# An antibody Fv on the helical face of a phosphoglycerate mutase

The binder covers a patch of *Curtobacterium* phosphoglycerate mutase made of two helices and the loop and strand that follow them. Charged side chains flank a stretch of small residues and exposed backbone. All structures and outcomes here come from a structural model, so they are plausible predictions that remain untested.

Target sequence: MLCTWVSHPEVTVDPTVRIQDWGLSPVGRARAAHIATLFPQPLRIVSSSERKALDTAGIIAGQWGSEFEVDEDLGEMDRSATGYLDPREFEPTVDAFFAEPHRSARGWERAIDAQSRVERAVRRIAAQTPERGIAFIAHGGVGALLLASLRREPISRALDQPAMGSSFAFDPQDWTALSSWEHVG

Starting Fv: VH: QVQLVQSGAEVKKPGSSVKVSCKASGGTFRTSSISWVRQAPGQGLEWMGGIFVFDDTTNYAQKFQGRVTITADESTSTAYMELSSLRSEDTAVYYCARGYSGDFGSSNLYVWGQGTMVTVSS VL: QSVLTQPPSVSGAPGQRVTISCTGGNSNIGDGNFVHWYQQLPGAAPKLLIYGNNNRSSGVPDRFSGSQSGTSASLAITGLQADDEADYYCQSGDSSGNYVFFGGGTQLTVL

Computed backbone of the complex, before any changes:
């Protein structure tokens, strides 16, 4: 069984809107439609509960004529303690998040906790339909954490996605990454 | 199988309101969208608005803004459309239709209710 | 006046090919928004026929096909049959993704 982790494509950033409520930009919507064409056949779709992931999953589901599921444990690391940070504050905070996985960066969910949360969710979801491929529609940050786990490597920002709208393949039975990140959308 | 069953026909006077229900069965209601589309006698389809059930995001066509309210009740898998300040031009068949996405512009409408005739006459 | 323009009617003989156009603009079809097509038989609710420009809904025969180019979309029906006599509507959205537009509808007559 082949599973694919897909990070959402480009979002419209609006500092006056809660981050979880940011939707895809027009470019992001076009990339999500393109992602749907990259699979040889429709897969089971499981999305995080954030708007950007829901938008992505809905576009893919619409192209396939299928439905999608939501699991909130696929969400990005919880950054509600800071809310929106401009890039000059955001990037160092992300560096700290990955560099010290057992410590909270500015009140954010710890990287080790986020990794454990996503691992448990992926294992539970995959066990429900062990014979079916699954497209997990989620995020780059926790995707890097999942990838570290699948490779049995330390958590590191070196495993971060190259761009929004990236994917990697993995085998949830063997718990093994089958590819690195590829920018697909 | 996904099905949508709507409430029965209504006869209303000008200036009143109507509330049409749309009960969904089958599929996953929480991640669906429900659009409302009307069709006046001998006329084409006209989108009125829709709701994405997961987070209650609603959008209304400009023509109906201020007169239409769309809601959903997850516990009963039922969506509602209420149109106020009715006039004779509102005489039409009102359909609910199920889609996949909170991006209403991208969503196809893959299942339709049977339609509800609303007649507005004095 | 509809944002998406369809011819009011088209006709064809059994076995022939007909096309139904759907013309929009840069802020809808031209901005990469999907086009969907619906068939409405007399007295019935609309039924999804083609979605995402060119994908057939379940149970739709392959003689129905959709295409999109630039600011326009087209529904083609080959091997025309009497049962194809219906109204056909295209649907697309606006560039924001928030709104839905239907074409004005096309009445297909099979002669």
């Amino acid at each position: 069984m082949l599973c694919t982790w897909v990070s959402h494509p480009e979002v419209t950033v609006d500092p006056t809107v809660r981050i979880q409520d940011w939707g895809l930009s027009p470019v992001g919507r076009a990339r999500a439609a393109h992602i749907a064409t990259l699979f040889p056949q429709p897969l089971r779709i499981v999305s995080s509960s954030e708007r950007k992931a829901l938008d992505t999953a809905g576009i893919i589901a619409g192209q396939w004529g299928s439905e999608f599921e939501v699991d909130e444990d696929l969400g990005e690391m919880d950054r509600s303690a800071t809310g929106y940070l401009d890039p000059r504050e955001f990037e160092p905070t992300v560096d700290a998040f990955f560099a010290e996985p057992h410590r909270s960066a500015r009140g954010w969910e710890r990287a080790i906790d986020a990794q454990s949360r996503v691992e448990r969710a992926v294992r539970r979801i995959a066990a429900q339909t062990p014979e079916r491929g699954i497209a997990f529609i989620a995020h780059g940050g926790v995707g890097a954490l999942l990838l570290a786990s699948l490779r049995r490597e330390p958590i590191s920002r070196a495993l971060d996605q190259p761009a929004m709208g990236s994917s990697f393949a993995f085998d949830p039975q063997d718990w093994t990454a089958l590819s690195s990140w590829e920018h697909v959308g | 199988q996904v099905q949508l069953v709507q409430s029965g026909a209504e006869v209303k006077k000008p200036g009143s309101s109507v509330k049409v229900s749309c009960k969904a069965s089958g599929g996953t209601f929480r991640t669906s969208s429900i659009s409302w589309v009307r069709q006046a006698p001998g006329q084409g389809l006209e989108w009125m608005g829709g709701i994405f059930v997961f987070d209650d995001t609603t959008n209304y066509a400009q023509k109906f803004q201020g007169r239409v309210t769309i809601t959903a009740d997850e516990s009963t898998s039922t969506a509602y459309m209420e149109l106020s300040s009715l006039r004779s031009e509102d005489t039409a068949v009102y359909y609910c239709a199920r889609g996949y996405s909170g991006d209403f512009g991208s969503s196809n409408l893959y299942v339709w209710g049977q339609g509800t005739m609303v007649t507005v006459s004095s | 006046q509809s944002v998406l323009t369809q011819p009011p009617s088209v006709s064809g003989a059994p076995g022939q090919r007909v096309t139904i156009s759907c013309t929009g603009g840069n802020s809808n079809i031209g901005d990469g928004n999907f086009v969907h097509w619906y068939q409405q038989l007399p007295g019935a609710a609309p039924k999804l026929l083609i979605y995402g420009n060119n994908n057939r809904s379940s149970g739709v025969p392959d003689r129905f096909s959709g295409s999109q180019s630039g600011t326009s979309a087209s529904l083609a029906i080959t091997g025309l049959q009497a049962d194809d006599e219906a109204d056909y509507y295209c649907q697309s959205g606006d560039s924001s993704g928030n709104y839905v537009f239907f074409g004005g509808g096309t009445q297909l007559t099979v002669l």

Numbering runs sequentially along each chain, without an antibody numbering scheme.

At the outset, heavy CDR-H2 lies against target R51 and L54. CDR-H3 stretches from target R29 across G62 to E67, where CDR-H1 joins it, and the light chain covers target R29, A33 and Q63. Each design is compared with the parent sequence, the best one so far.

## The helical face and the heavy-chain loops

The first design combines heavy D103T with light F34Y. The aspartate forms a salt bridge with target R29, and the phenylalanine packs against target A33, I59 and Q63. Predicted affinity is lower, and the model cannot place the variant reliably. Losing the charge pair or pushing a hydroxyl into a largely nonpolar contact could each be responsible.

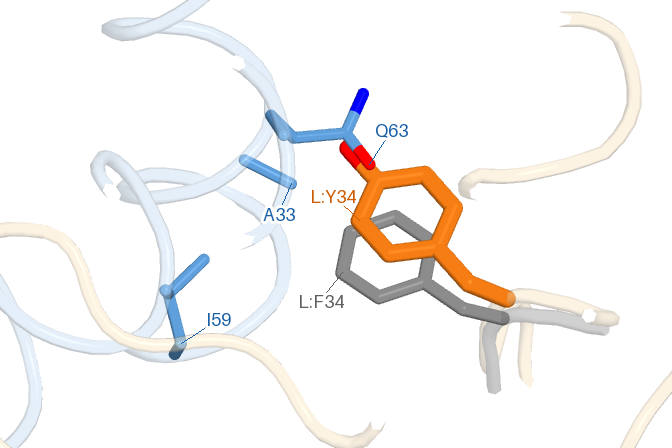
Light F34Y is superimposed beside target A33, I59 and Q63, with the old side chain gray, the new one orange and target residues blue. Here and below, any dashes link polar atoms that lie close in one sampled model; the discussion ignores those that don't recur across predictions.

Heavy D56G removes a CDR-H2 side chain that has no lasting contact with the target. The replacement is predicted to weaken binding, and no dependable pose emerges. Contacts do not explain this, though glycine may loosen the loop that presents heavy D55 and T57 to target R51.

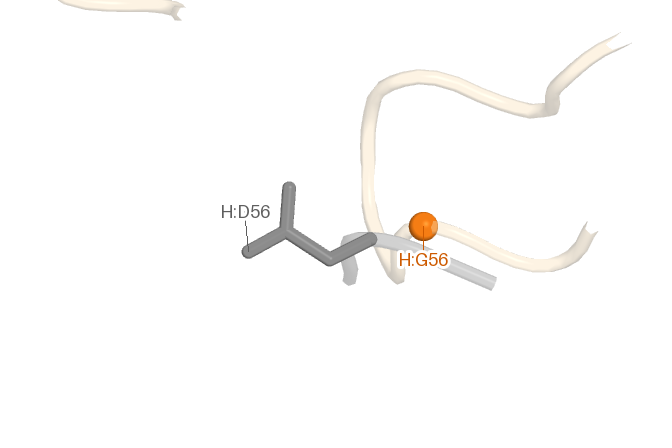
Heavy D56G is shown with no target residue near enough to draw.

Next, heavy T28N is paired with light D31A. The threonine hydrogen-bonds through its backbone to target E67, while the aspartate makes no persistent contact. Predicted affinity is much higher, and this becomes the parent sequence. Heavy N28 keeps the E67 bond and adds one to the backbone of target F68, which suits an amide side chain. Meanwhile heavy Y100 loses its hold on target G65 and E67, and heavy S101 leaves target G58. The new bond is a plausible source of the gain, but light A31 may contribute despite staying clear of the target.

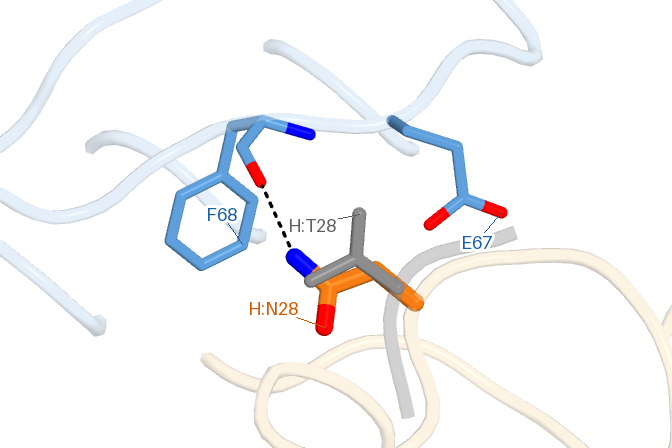
Heavy T28N is shown beside target E67 and F68.

Heavy D55E/light G97E lengthens the acid paired with target R51 and replaces a glycine that grazes target R29. The pair is predicted to weaken binding sharply, leaving the pose uncertain. Acids near arginines look attractive, but the longer reach may spoil the salt bridge, or CDR-L3 may need its glycine.

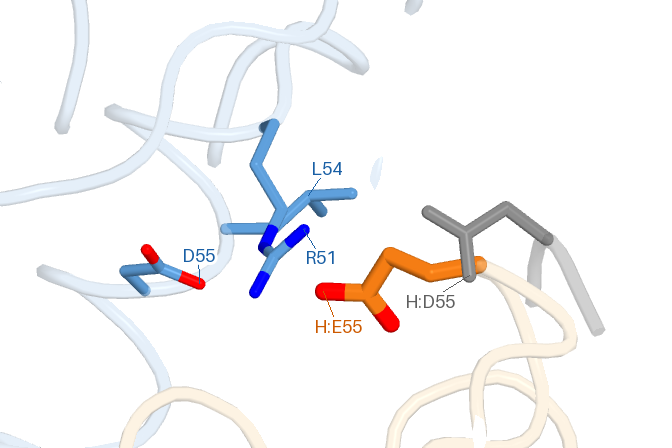
Heavy D55E is shown with target R51, L54 and D55.

## CDR-H1 and the loop around target E67

Heavy G27D puts an acid where glycine only brushes target E67. Predicted affinity falls steeply, and the model finds no convincing arrangement. Repulsion from E67 is one possibility, and disturbance of the CDR-H1 backbone is another.

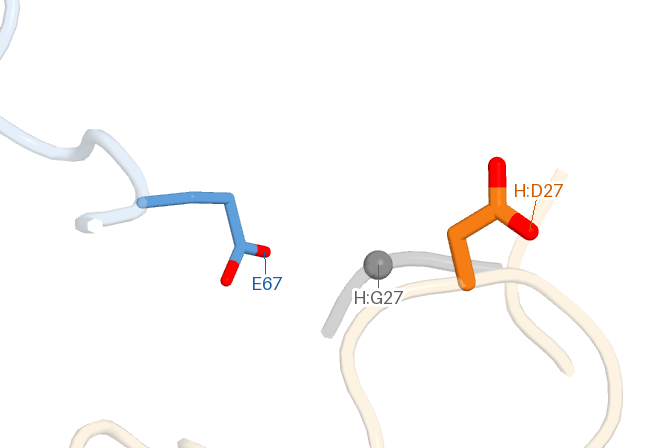
Heavy G27D is shown near target E67.

A broader design makes heavy G27H/F52Y/Y100L/S106I. In the parent sequence, heavy F52 rests on target R51 and heavy Y100 on target G58, A61 and G62, while heavy G27 and S106 skim target E67 and R29 respectively. Predicted affinity is far lower, with no trustworthy pose. Leucine gives up a flat ring suited to lying over small residues, but the loss cannot be assigned to any one replacement.

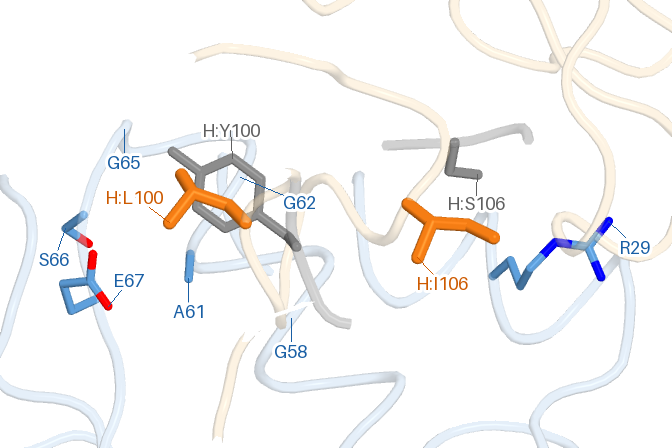
Heavy Y100L/S106I is superimposed near target R29, G58, A61, G62 and the G65–E67 loop.

Heavy G27N places a neutral amide at the glycine beside target E67. This is also predicted to weaken binding greatly, and the placement is unresolved. Charge alone therefore cannot account for the aspartate result. More likely, the position needs glycine's small size or backbone freedom.

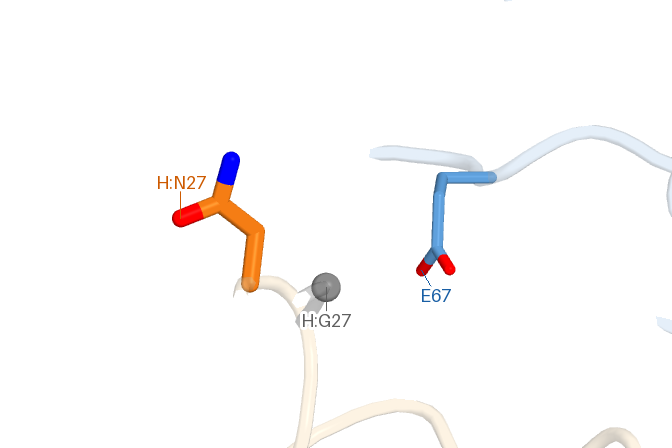
Heavy G27N is superimposed near target E67.

Heavy G27N/Y100F repeats that replacement and removes the hydroxyl from the ring lying on target G58, A61 and G62. Again predicted affinity is much lower and the pose is unreliable. Because G27N alone causes a large loss, we learn little about the hydroxyl.

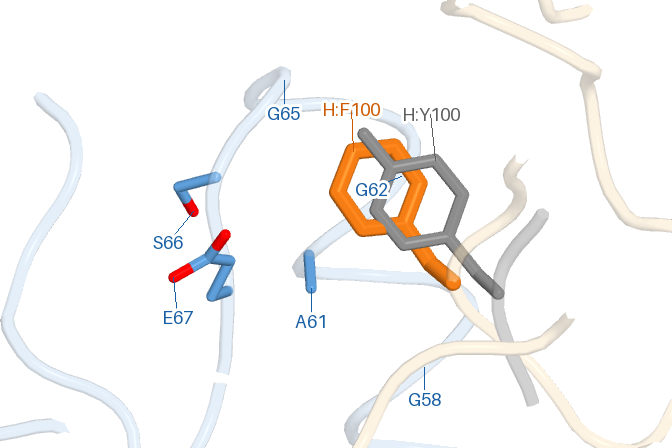
Heavy Y100F is shown with target G58, A61, G62 and the G65–E67 loop.

## Along the helix from target R51 to Q63

Light Y51V shrinks a framework tyrosine that packs against target Q63. Predicted affinity drops substantially, and the model no longer settles on a complex. A short, branched valine probably cannot reach the end of the helix as the ring does.

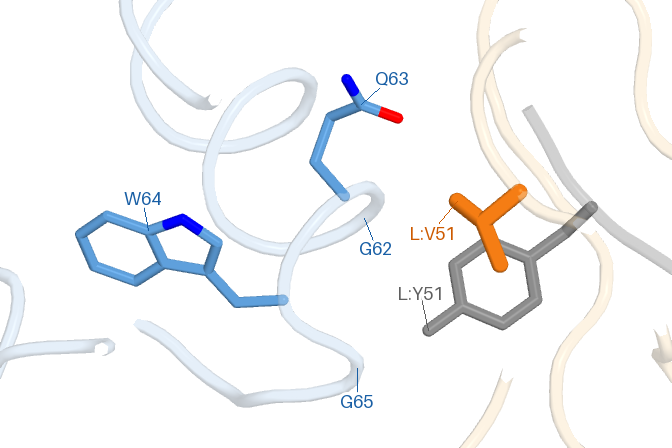
Light Y51V is shown beside target G62, Q63, W64 and G65.

Heavy N108K replaces an asparagine that now makes only glancing contact with target G62. It is predicted to weaken binding severely, with no well-defined pose. A long, charged side chain may be hard to accommodate so close to the helix backbone.

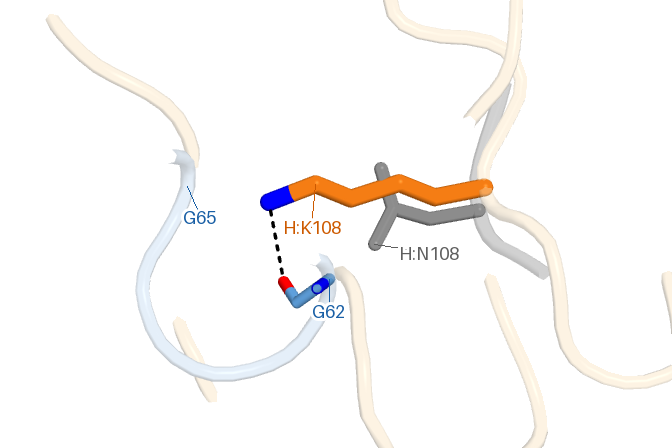
Heavy N108K is shown near target G62 and G65.

Heavy G102R/N108Q changes the same asparagine, along with a glycine that lightly contacts target R51, L54 and D55. Predicted affinity is higher, and both replacements enter the parent sequence. Heavy Q108 packs on target G62 and hydrogen-bonds to its backbone, suggesting that a longer neutral amide fits where lysine does not. Heavy R102 packs against target R51 and L54 and forms a salt bridge with target D55, at the price of bringing its positive charge near R51.

Elsewhere, heavy D55 loses its salt bridge to target R51, heavy Y100 recovers its G65 bond and E67 packing, and heavy T31 reaches target V70. Neither replacement can be credited alone.

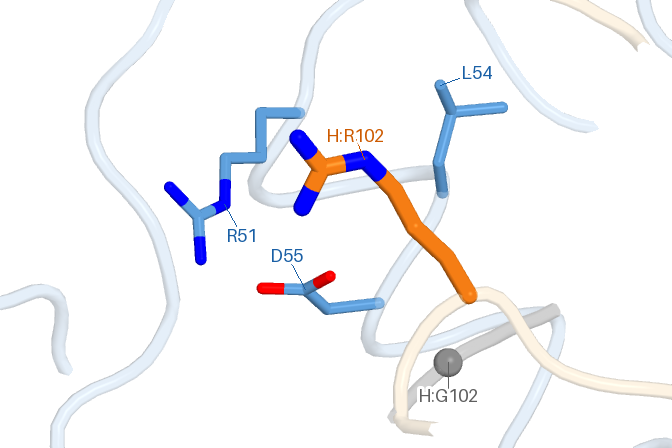
Heavy G102R is shown in superposition with target R51, L54 and D55.

## CDR-H3 and the surrounding loops

Heavy Y100H/S101V/D103E comes with light D94E. The tyrosine covers target G62 and G65–E67 and bonds to the G65 backbone, and the serine sits on target G58. Heavy D103 pairs with target R29, which light D94 just grazes. The combination is predicted to weaken binding markedly, and its position on the target is uncertain. Both acids keep their charge, so altered reach or packing is a likely cause, although the individual effects cannot be separated.

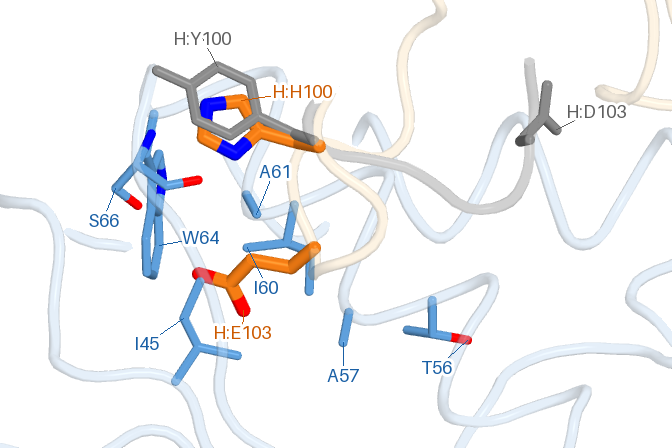
Heavy Y100H/D103E is superimposed with target I45, T56, A57, I60, A61, W64 and S66.

Light N55K changes a CDR-L2 residue with no sustained target contact. This replacement is predicted to strengthen binding and is kept. The lysine makes only a faint contact with target Q63, while heavy F52 regains packing on target L54. A long polar side chain may suit this rim position, but the contacts explain little of the gain.

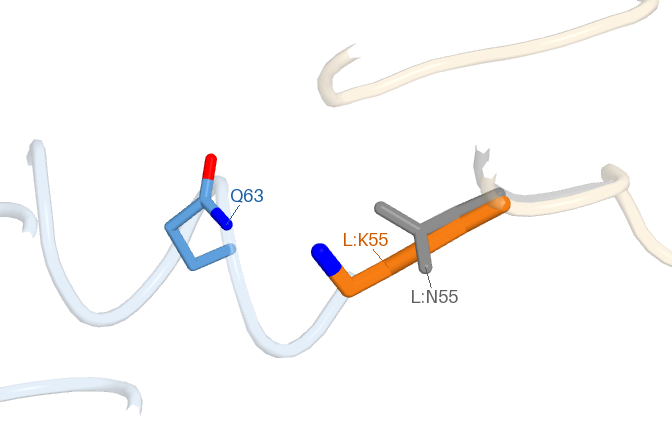
Light N55K is shown near target Q63.

Heavy S33T/V53I/R102G is combined with light V100I. Only the arginine has steady contacts, with target R51, L54 and D55. Predicted affinity rises, and the design becomes the parent sequence. The restored heavy G102 hydrogen-bonds through its backbone to target R51, and light K55 now bonds to target Q63, although heavy T31 leaves target V70. Relief of the repulsion between arginines may help. The other replacements remain out of contact and could act by supporting the loops.

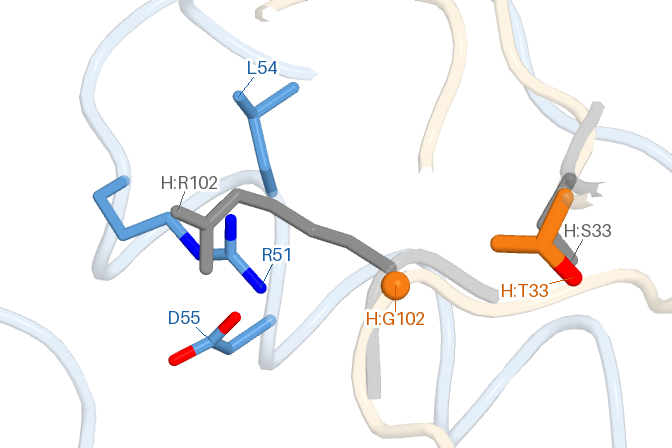
Heavy R102G/S33T is shown with target R51, L54 and D55.

## The interface as a whole

That last design is the best overall, with a confidently modelled interface and much higher predicted affinity than the starting Fv. It carries heavy T28N/S33T/V53I/N108Q and light D31A/N55K/V100I.

Final Fv: VH: QVQLVQSGAEVKKPGSSVKVSCKASGGNFRTSTISWVRQAPGQGLEWMGGIFIFDDTTNYAQKFQGRVTITADESTSTAYMELSSLRSEDTAVYYCARGYSGDFGSSQLYVWGQGTMVTVSS VL: QSVLTQPPSVSGAPGQRVTISCTGGNSNIGAGNFVHWYQQLPGAAPKLLIYGNNKRSSGVPDRFSGSQSGTSASLAITGLQADDEADYYCQSGDSSGNYIFFGGGTQLTVL

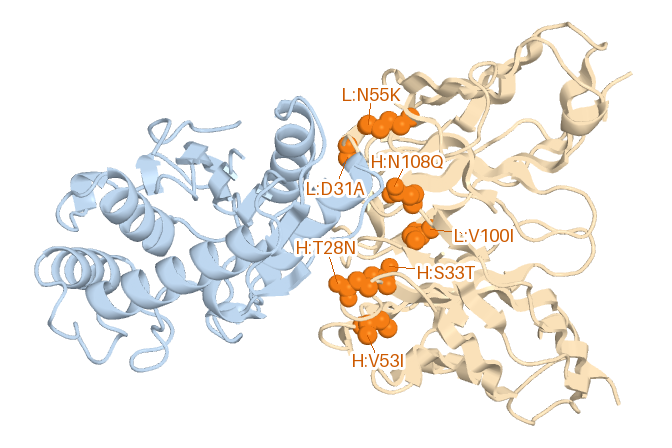
The final complex shows the target in pale blue, the binder in pale orange and side chains that differ from the start as orange spheres.

The predictions favor complementary partners for the target's charges: heavy D103 for R29, heavy D55 and T57 for R51, and heavy R98 and Y110 for E67. Between these, they favor aromatic packing, with heavy F52 and F54 around target L54, heavy Y100 and light Y51 around target G65, and light F34 on target A33 and Q63. Neutral amides at heavy 28 and 108 suit the exposed backbone of target F68 and G62, though each arrives with another replacement. Lysine at light 55 is favored beside target Q63, and heavy 102 needs no side chain to engage target R51.

The clearest things to avoid are replacing heavy G27 or D56 as tried here, shrinking light Y51 to valine, and putting lysine at heavy 108. Lengthening the salt-bridging aspartates and changing heavy Y100 are also disfavored, but that evidence comes only from combined replacements.